The target is the replication protein RepA from Candidatus Lokiarchaeota archaeon, possibly a single domain of it.

Target sequence: MEENRDNQKISAKRVMIKDLKKMEIGSQVQITGFVKGNIEEEKILLDDRTGEITIDIKKLKFPFKTDDLINVFAKVKPTMEGEKKLEAIFFQDMSNLNFDHFQKLYDVKKELTK

Starting nanobody, numbered sequentially along the chain: QVQLVETGGGLVQAGGSLRLSCAASGRTSSIVVMAWFRQAPGTEREFVALISRSGNTNYADSVKGRFVISRDNDKNMAYLQMNSLKSEDTAIYYCGADPIYVPGGDHEPEDYDYWGQGTQVTVSS

A model of the two together, with the target as the first chain:
Amino acid sequence: MEENRDNQKISAKRVMIKDLKKMEIGSQVQITGFVKGNIEEEKILLDDRTGEITIDIKKLKFPFKTDDLINVFAKVKPTMEGEKKLEAIFFQDMSNLNFDHFQKLYDVKKELTK
Amino acid sequence: QVQLVETGGGLVQAGGSLRLSCAASGRTSSIVVMAWFRQAPGTEREFVALISRSGNTNYADSVKGRFVISRDNDKNMAYLQMNSLKSEDTAIYYCGADPIYVPGGDHEPEDYDYWGQGTQVTVSS
Repeated sequence: MEENRDNQKISAKRVMIKDLKKMEIGSQVQITGFVKGNIEEEKILLDDRTGEITIDIKKLKFPFKTDDLINVFAKVKPTMEGEKKLEAIFFQDMSNLNFDHFQKLYDVKKELTK
Repeated sequence: QVQLVETGGGLVQAGGSLRLSCAASGRTSSIVVMAWFRQAPGTEREFVALISRSGNTNYADSVKGRFVISRDNDKNMAYLQMNSLKSEDTAIYYCGADPIYVPGGDHEPEDYDYWGQGTQVTVSS
């Protein structure tokens, strides 16, 4: 194996919500967006200006409030119907991020990896 | 699973009003966008209106100013208030729902994971 290093790195692809339906079940993703609410304390609503999605946070402490900018690491998991849902693993505070520049970089990188 | 059930259809005279309701049940906390589509005989299912969980709305041009979509997130309900009805509004109205909302999108039937069975609206002259 080319990388015979047993260090496992959690690889989480950075995606915008508009592109989430393309992600495969079992993959890990990171989504940067604004908190828009908490649903029954089991899910959050996240808005990254390209869409809205709910993310399951049931087992995690969530110290953020509406309009905070965060990055969410999540697993793409199946529902009983074979549809996709997101389960959060980990959050990062992104309050110092220039979100407009971040989105421009994402679009450029997406074009380079077509 | 998410189930959607439409109610409120019926026969109404042109110029009249009708209010459609869509009740969602099951794993409804994942629903972000709810929408109404309609299908007249011999046509494809066409977009009418949508509403996101945060309250963003969009309407087909043919219904702007006459129809109002709303939702009650606590009751898992979406509503379509239809005013100034015309014979062209005669159709089966379907409620759709999806876990992802994309601004400027969600106008195609293929954008929605869940559908109701539909309710008939008939507008007589």

Every structure and binding outcome here was predicted by computation, and none was measured.

Round 1 combined V32→P in the binder's CDR1 with D113→A in CDR3. Set against the parent sequence, this variant was predicted to be a much weaker binder. V32 had rested against the target's L45, E52 and I53, while D113 had sat beside the like-charged E83. The variant could not be placed reliably on the target. Proline restricts the backbone and may have distorted CDR1, but the two mutations could not be judged separately.

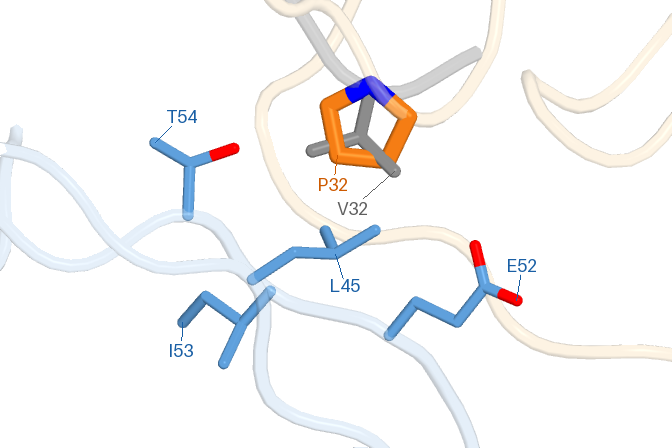
V32→P near the target's L45, E52 and I53, with the old side chain gray, the new one orange and target residues blue. In every panel, a dashed line is a polar contact in that particular model; the text counts only contacts that most of the models share.

Round 2 tried V32→I and D113→N. Relative to the parent sequence, the pair was predicted to bind worse. Isoleucine added just one carbon beside the target's L45 and I53, and asparagine removed the charge facing E83. Both changes looked mild, yet no dependable complex emerged to show what had been disturbed.

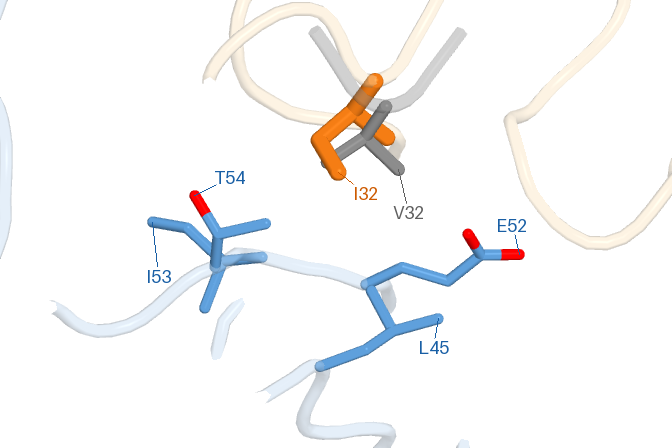
V32→I with the target's L45, E52, I53 and T54.

Round 3 put I100→F and D113→A into CDR3, and the predicted binding was on par with the parent sequence. Phenylalanine kept isoleucine's contacts with the target's K21 and I53 and also reached L20 and K84. A113 still touched E83, but the binder's D98 now lay near that acid, perhaps trading one repulsion for another. The tolerance of alanine here made proline the likelier cause of the loss in round 1.

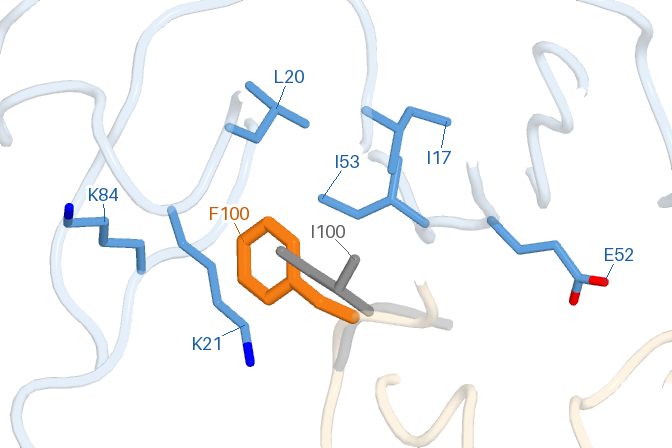
I100→F among the target's L20, K21, I53 and K84.

Round 4 changed only Y101→T in CDR3. Carrying it, the binder was predicted to be weaker than the parent sequence. Y101 had lain against the target's E52 and formed a backbone-to-backbone hydrogen bond with it, whereas the variant had no convincing bound position. Threonine has the same backbone groups, so its short side chain may have offered too little packing to support that bond.

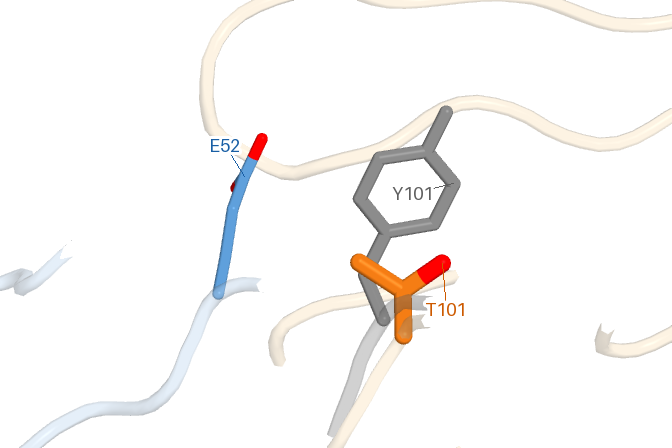
Y101→T beside the target's E52.

Round 5 brought S52→N and N56→Y into CDR2. The variant was expected to bind worse and was dropped. The binder's S52 and N56 had both hydrogen-bonded to the target's E52, and without them its placement became uncertain. Small polar groups can gather closely around a glutamate, and either larger replacement might have upset that arrangement.

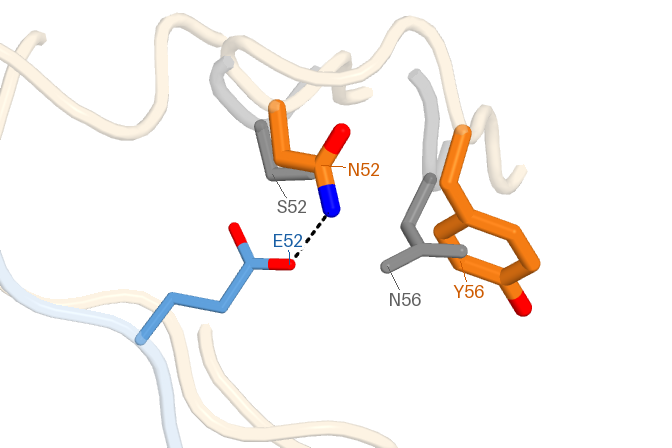
S52→N and N56→Y around the target's E52.

Round 6 paired I100→T with D113→A. Set against the parent sequence, this was an equivalent binder in the prediction. Isoleucine's packing on the target's K21 and I53 gave way to glancing contacts, while A113 stayed against E83. Rounds 3 and 6 differed only at position 100, so that position appeared fairly indifferent to size.

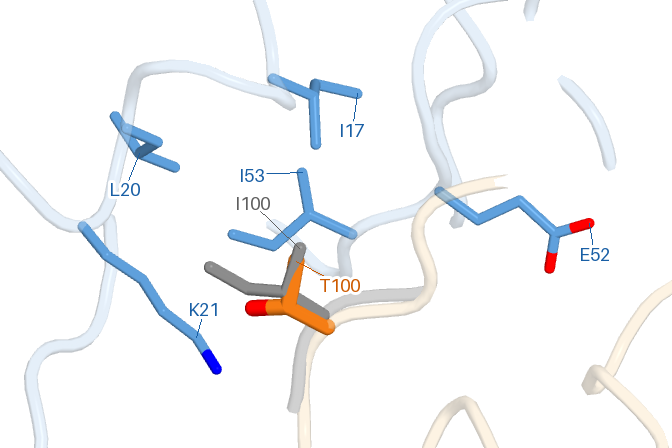
I100→T near the target's I17, K21, E52 and I53.

Round 7 introduced D113→Y and Y114→W in CDR3. The variant was predicted to bind better and became the parent sequence. In place of an acid facing the target's E83, Y113 lay along E81, G82 and E83 and hydrogen-bonded to the backbone of both glutamates. W114 packed on E83, which the old tyrosine had only grazed, and hydrogen-bonded to E81.

Elsewhere in the binder, V2 gained a backbone hydrogen bond to E81, and R27 reached the target's T79 and formed a salt bridge with E81. Neutral rings bearing hydrogen-bond donors plausibly suited this acidic turn, although neither mutation could take the credit alone.

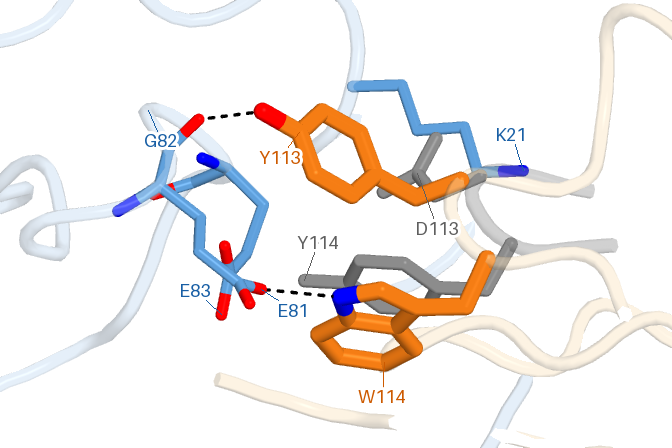
D113→Y and Y114→W against the target's E81, G82 and E83.

Round 8 combined R53→L in CDR2 with W114→Y, giving a poorer predicted binder than the parent sequence. Arginine had spanned the target's I39 and L45, but the shorter leucine reached only L45, and the binder's S54 lost a backbone hydrogen bond to E52. Y114 hydrogen-bonded to E83 instead of E81. Either mutation could have been costly, but leucine showed that a more hydrophobic residue need not cover more of a hydrophobic patch.

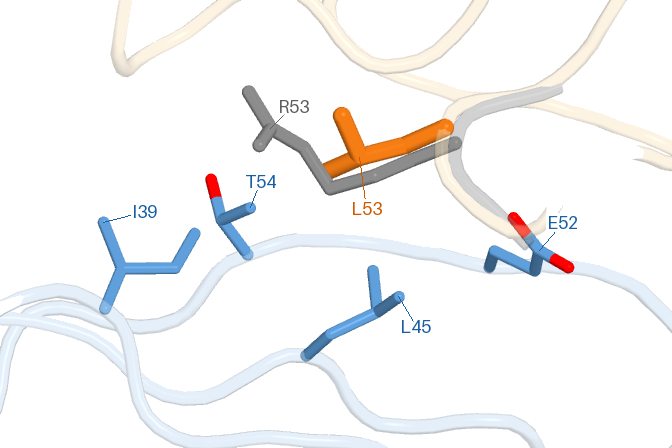
R53→L beside the target's I39 and L45.

Round 9 tested S29→T in CDR1 and P99→Q in CDR3. Carrying both, the binder was predicted to be no different from the parent sequence, which was kept. T29 added the target's I39 and E40 to serine's contact with K43. Q99 hydrogen-bonded to the backbone of K84, which proline had only brushed. However, the binder's R27 lost its salt bridges to E81 and E83, possibly cancelling those gains.

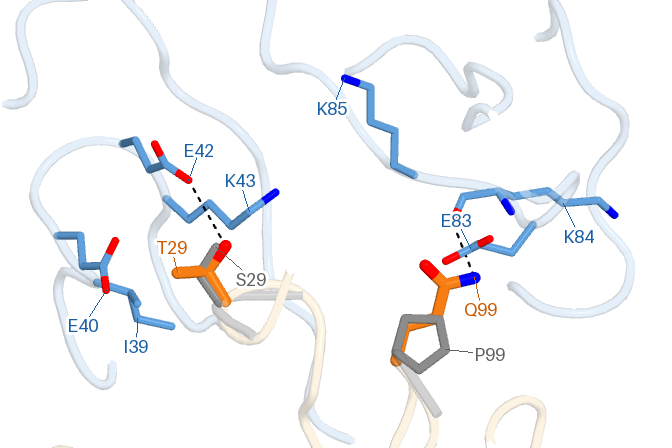
S29→T and P99→Q with the target's I39, E40, K43 and K84.

Round 10 made the mutations Y113→F and W114→Y. The variant was predicted to bind worse and was set aside. F113 still covered the target's E81 to E83 but, lacking a hydroxyl, lost tyrosine's hydrogen bonds. Y114 again bonded to E83 rather than E81, and the binder's R27 let go of T79 and both glutamates. Aromatic packing alone seemed insufficient at this turn.

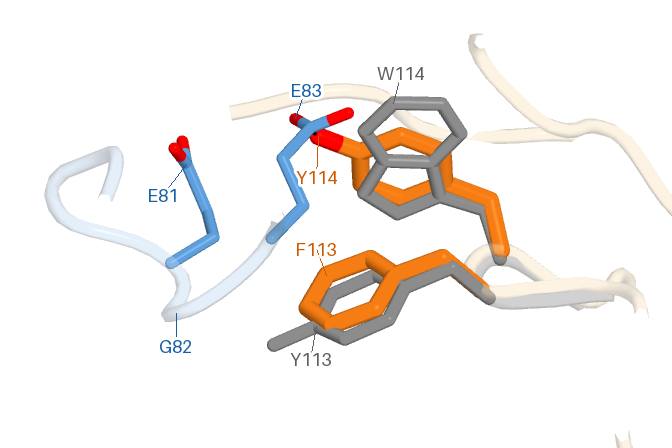
Y113→F and W114→Y at the target's E81, G82 and E83.

Round 11 changed only G104→P in CDR3. This variant was a stronger predicted binder and became the parent sequence. Neither glycine nor proline touched the target consistently. The binder's I100 gained contact with the target's I17, but D106 lost its salt bridge to K21 and Y113 its packing on E81, so the contacts did not explain the gain. Proline may have stiffened the loop in a shape suited to binding.

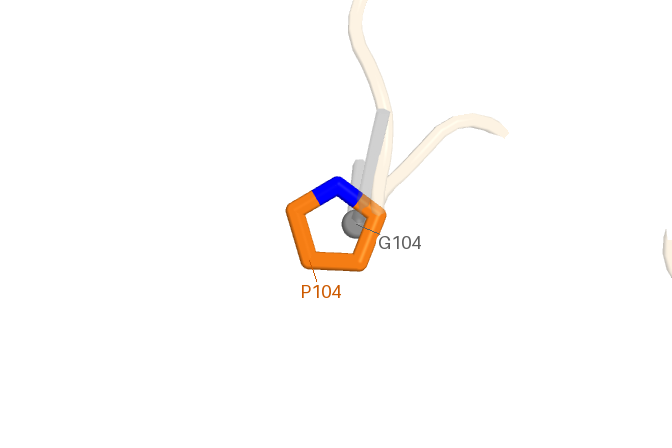
G104→P, with no target residue close enough to be drawn.

Round 12 tried Y101→L and V102→Y in CDR3. Relative to the parent sequence, predicted binding was far worse. Y101 had held the target's E52, and V102 had rested on K18 in the helix. The variant gave no trustworthy arrangement to inspect. Less packing at 101, crowding at 102, or both could have dislodged the loop.

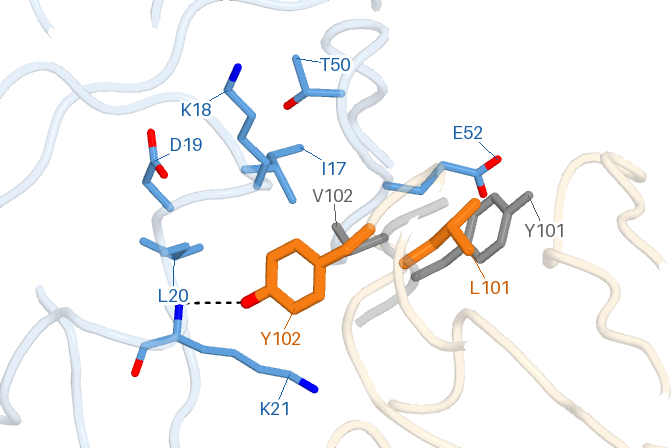
Y101→L and V102→Y near the target's K18, K21, T50 and E52.

Round 13 combined S29→T with P103→I in CDR3. The result was expected to bind better, and both mutations entered the parent sequence. T29 again extended serine's reach from the target's K43 to I39 and E40, and this time also hydrogen-bonded to E42. P103 had only packed on the target's T50, while I103 also covered G51 and formed a backbone-to-backbone hydrogen bond with T50. Unlike proline, isoleucine has a backbone NH, which may have enabled that bond.

The binder's R53 also gained a backbone hydrogen bond to E52, and D106 recovered its salt bridge, although contacts with the target's L45 and I17 thinned. The benefit could not be divided between the two mutations.

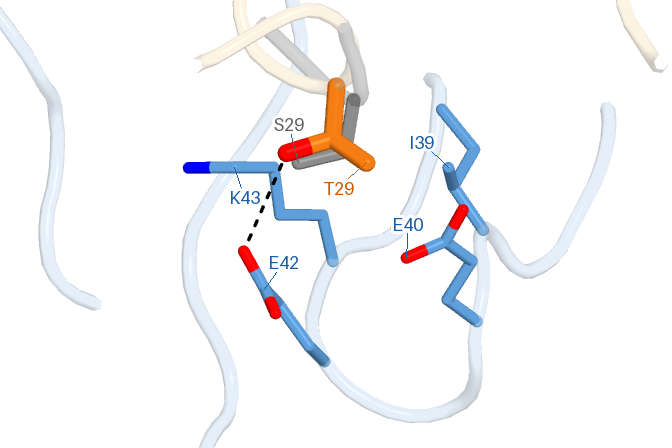
S29→T beside the target's I39, E40, E42 and K43.

Round 14 paired S30→T in CDR1 with W114→Y. Carrying these, the binder was predicted to be weaker than the parent sequence. Position 30 only skimmed the target's K43 and T54 with either residue. Y114 once more exchanged E81 for E83, while the binder's R27 lost its salt bridge to E81 and T29 its bond to E42. Every variant restoring Y114 had fared worse, which pointed to tryptophan's value, though the reversal was never tested alone.

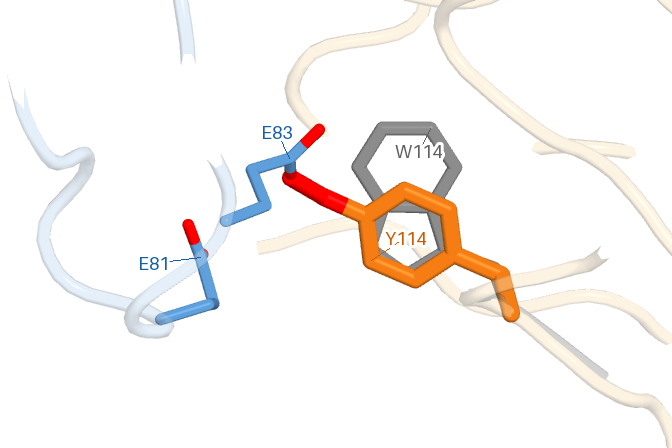
W114→Y with the target's E81 and E83.

Round 15 tested P99→S and I100→M in CDR3. The variant was predicted to bind worse and was dropped. S99 turned proline's faint contact with the target's E83 into a hydrogen bond, and M100 added I17 and L20 to isoleucine's partners. Yet the binder's D98 came close to E83, R27 lost T79 and E83, and R53 lost its backbone bond to E52. The local gains may have come at the price of a poorer overall fit.

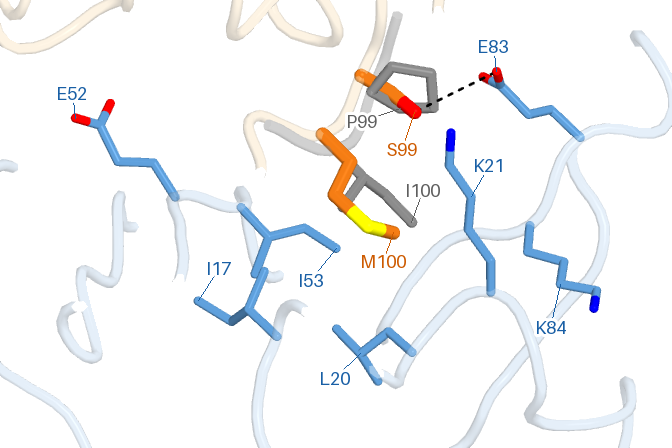
P99→S and I100→M with the target's I17, L20, K21, I53 and E83.

Round 16 changed only Y101→R. Set against the parent sequence, it was predicted to be an equivalent binder and was not carried forward. Arginine kept the backbone hydrogen bond and packing with the target's E52, but gave up G51 and formed no salt bridge. The binder's R27 gained a hydrogen bond, while T29, R53 and N56 each lost one. Since threonine had done worse here, side-chain length perhaps mattered more than having a ring.

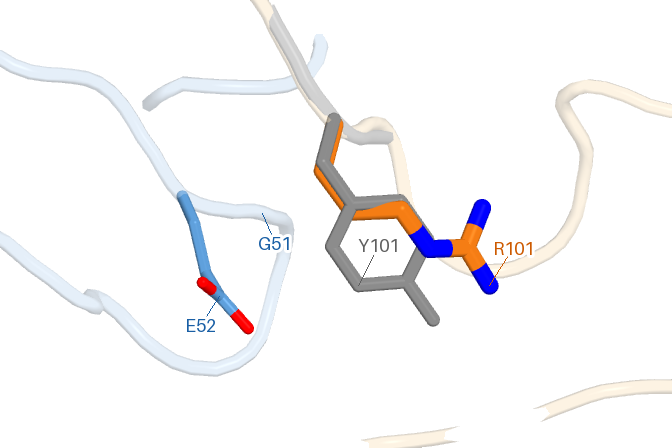
Y101→R next to the target's G51 and E52.

The best design overall came from round 13 and carried S29→T, P103→I, G104→P, D113→Y and Y114→W. It was predicted to bind far better than the starting nanobody, with a confidently modelled interface.

Final sequence: QVQLVETGGGLVQAGGSLRLSCAASGRTTSIVVMAWFRQAPGTEREFVALISRSGNTNYADSVKGRFVISRDNDKNMAYLQMNSLKSEDTAIYYCGADPIYVIPGDHEPEDYYWWGQGTQVTVSS

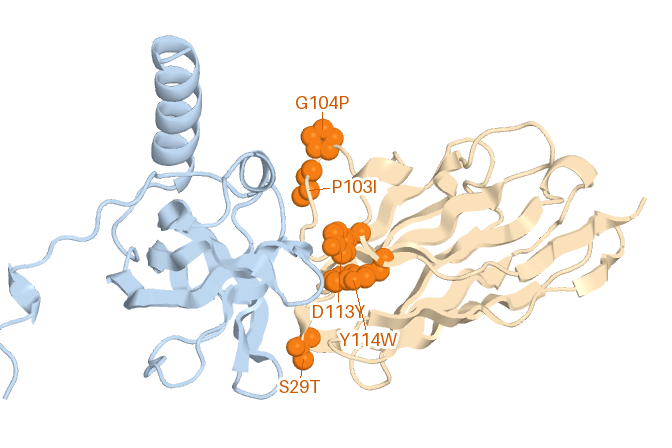
The final complex, with the target pale blue, the binder pale orange and the side chains that differ from the start as orange spheres.

The predictions favored a binder centered on the target's E52, with small polar residues at binder positions 52, 54 and 56, and a long side chain at 101 supporting the backbone pairing. Nearby, the best design held the target's I53 with V32, reached I39 and L45 with R53, and met E40 to K43 with T29. A non-proline residue at 103 paired with the backbone of the target's T50, and proline was favored at 104. At the acidic turn from E81 to E83, the predictions preferred the donor-bearing rings of Y113 and W114, joined by the positive R27. The target's K21 took salt bridges from D98 and D106, while binder position 100 tolerated varied sizes.

The predictions argued against threonine at 101 and, less directly because the mutations came in pairs, against replacing V32, enlarging 52, 56 or 102, shortening R53, or giving up Y113 or W114. Extra contacts at one residue were a poor guide when they came with losses around the target's E52 or its acidic turn.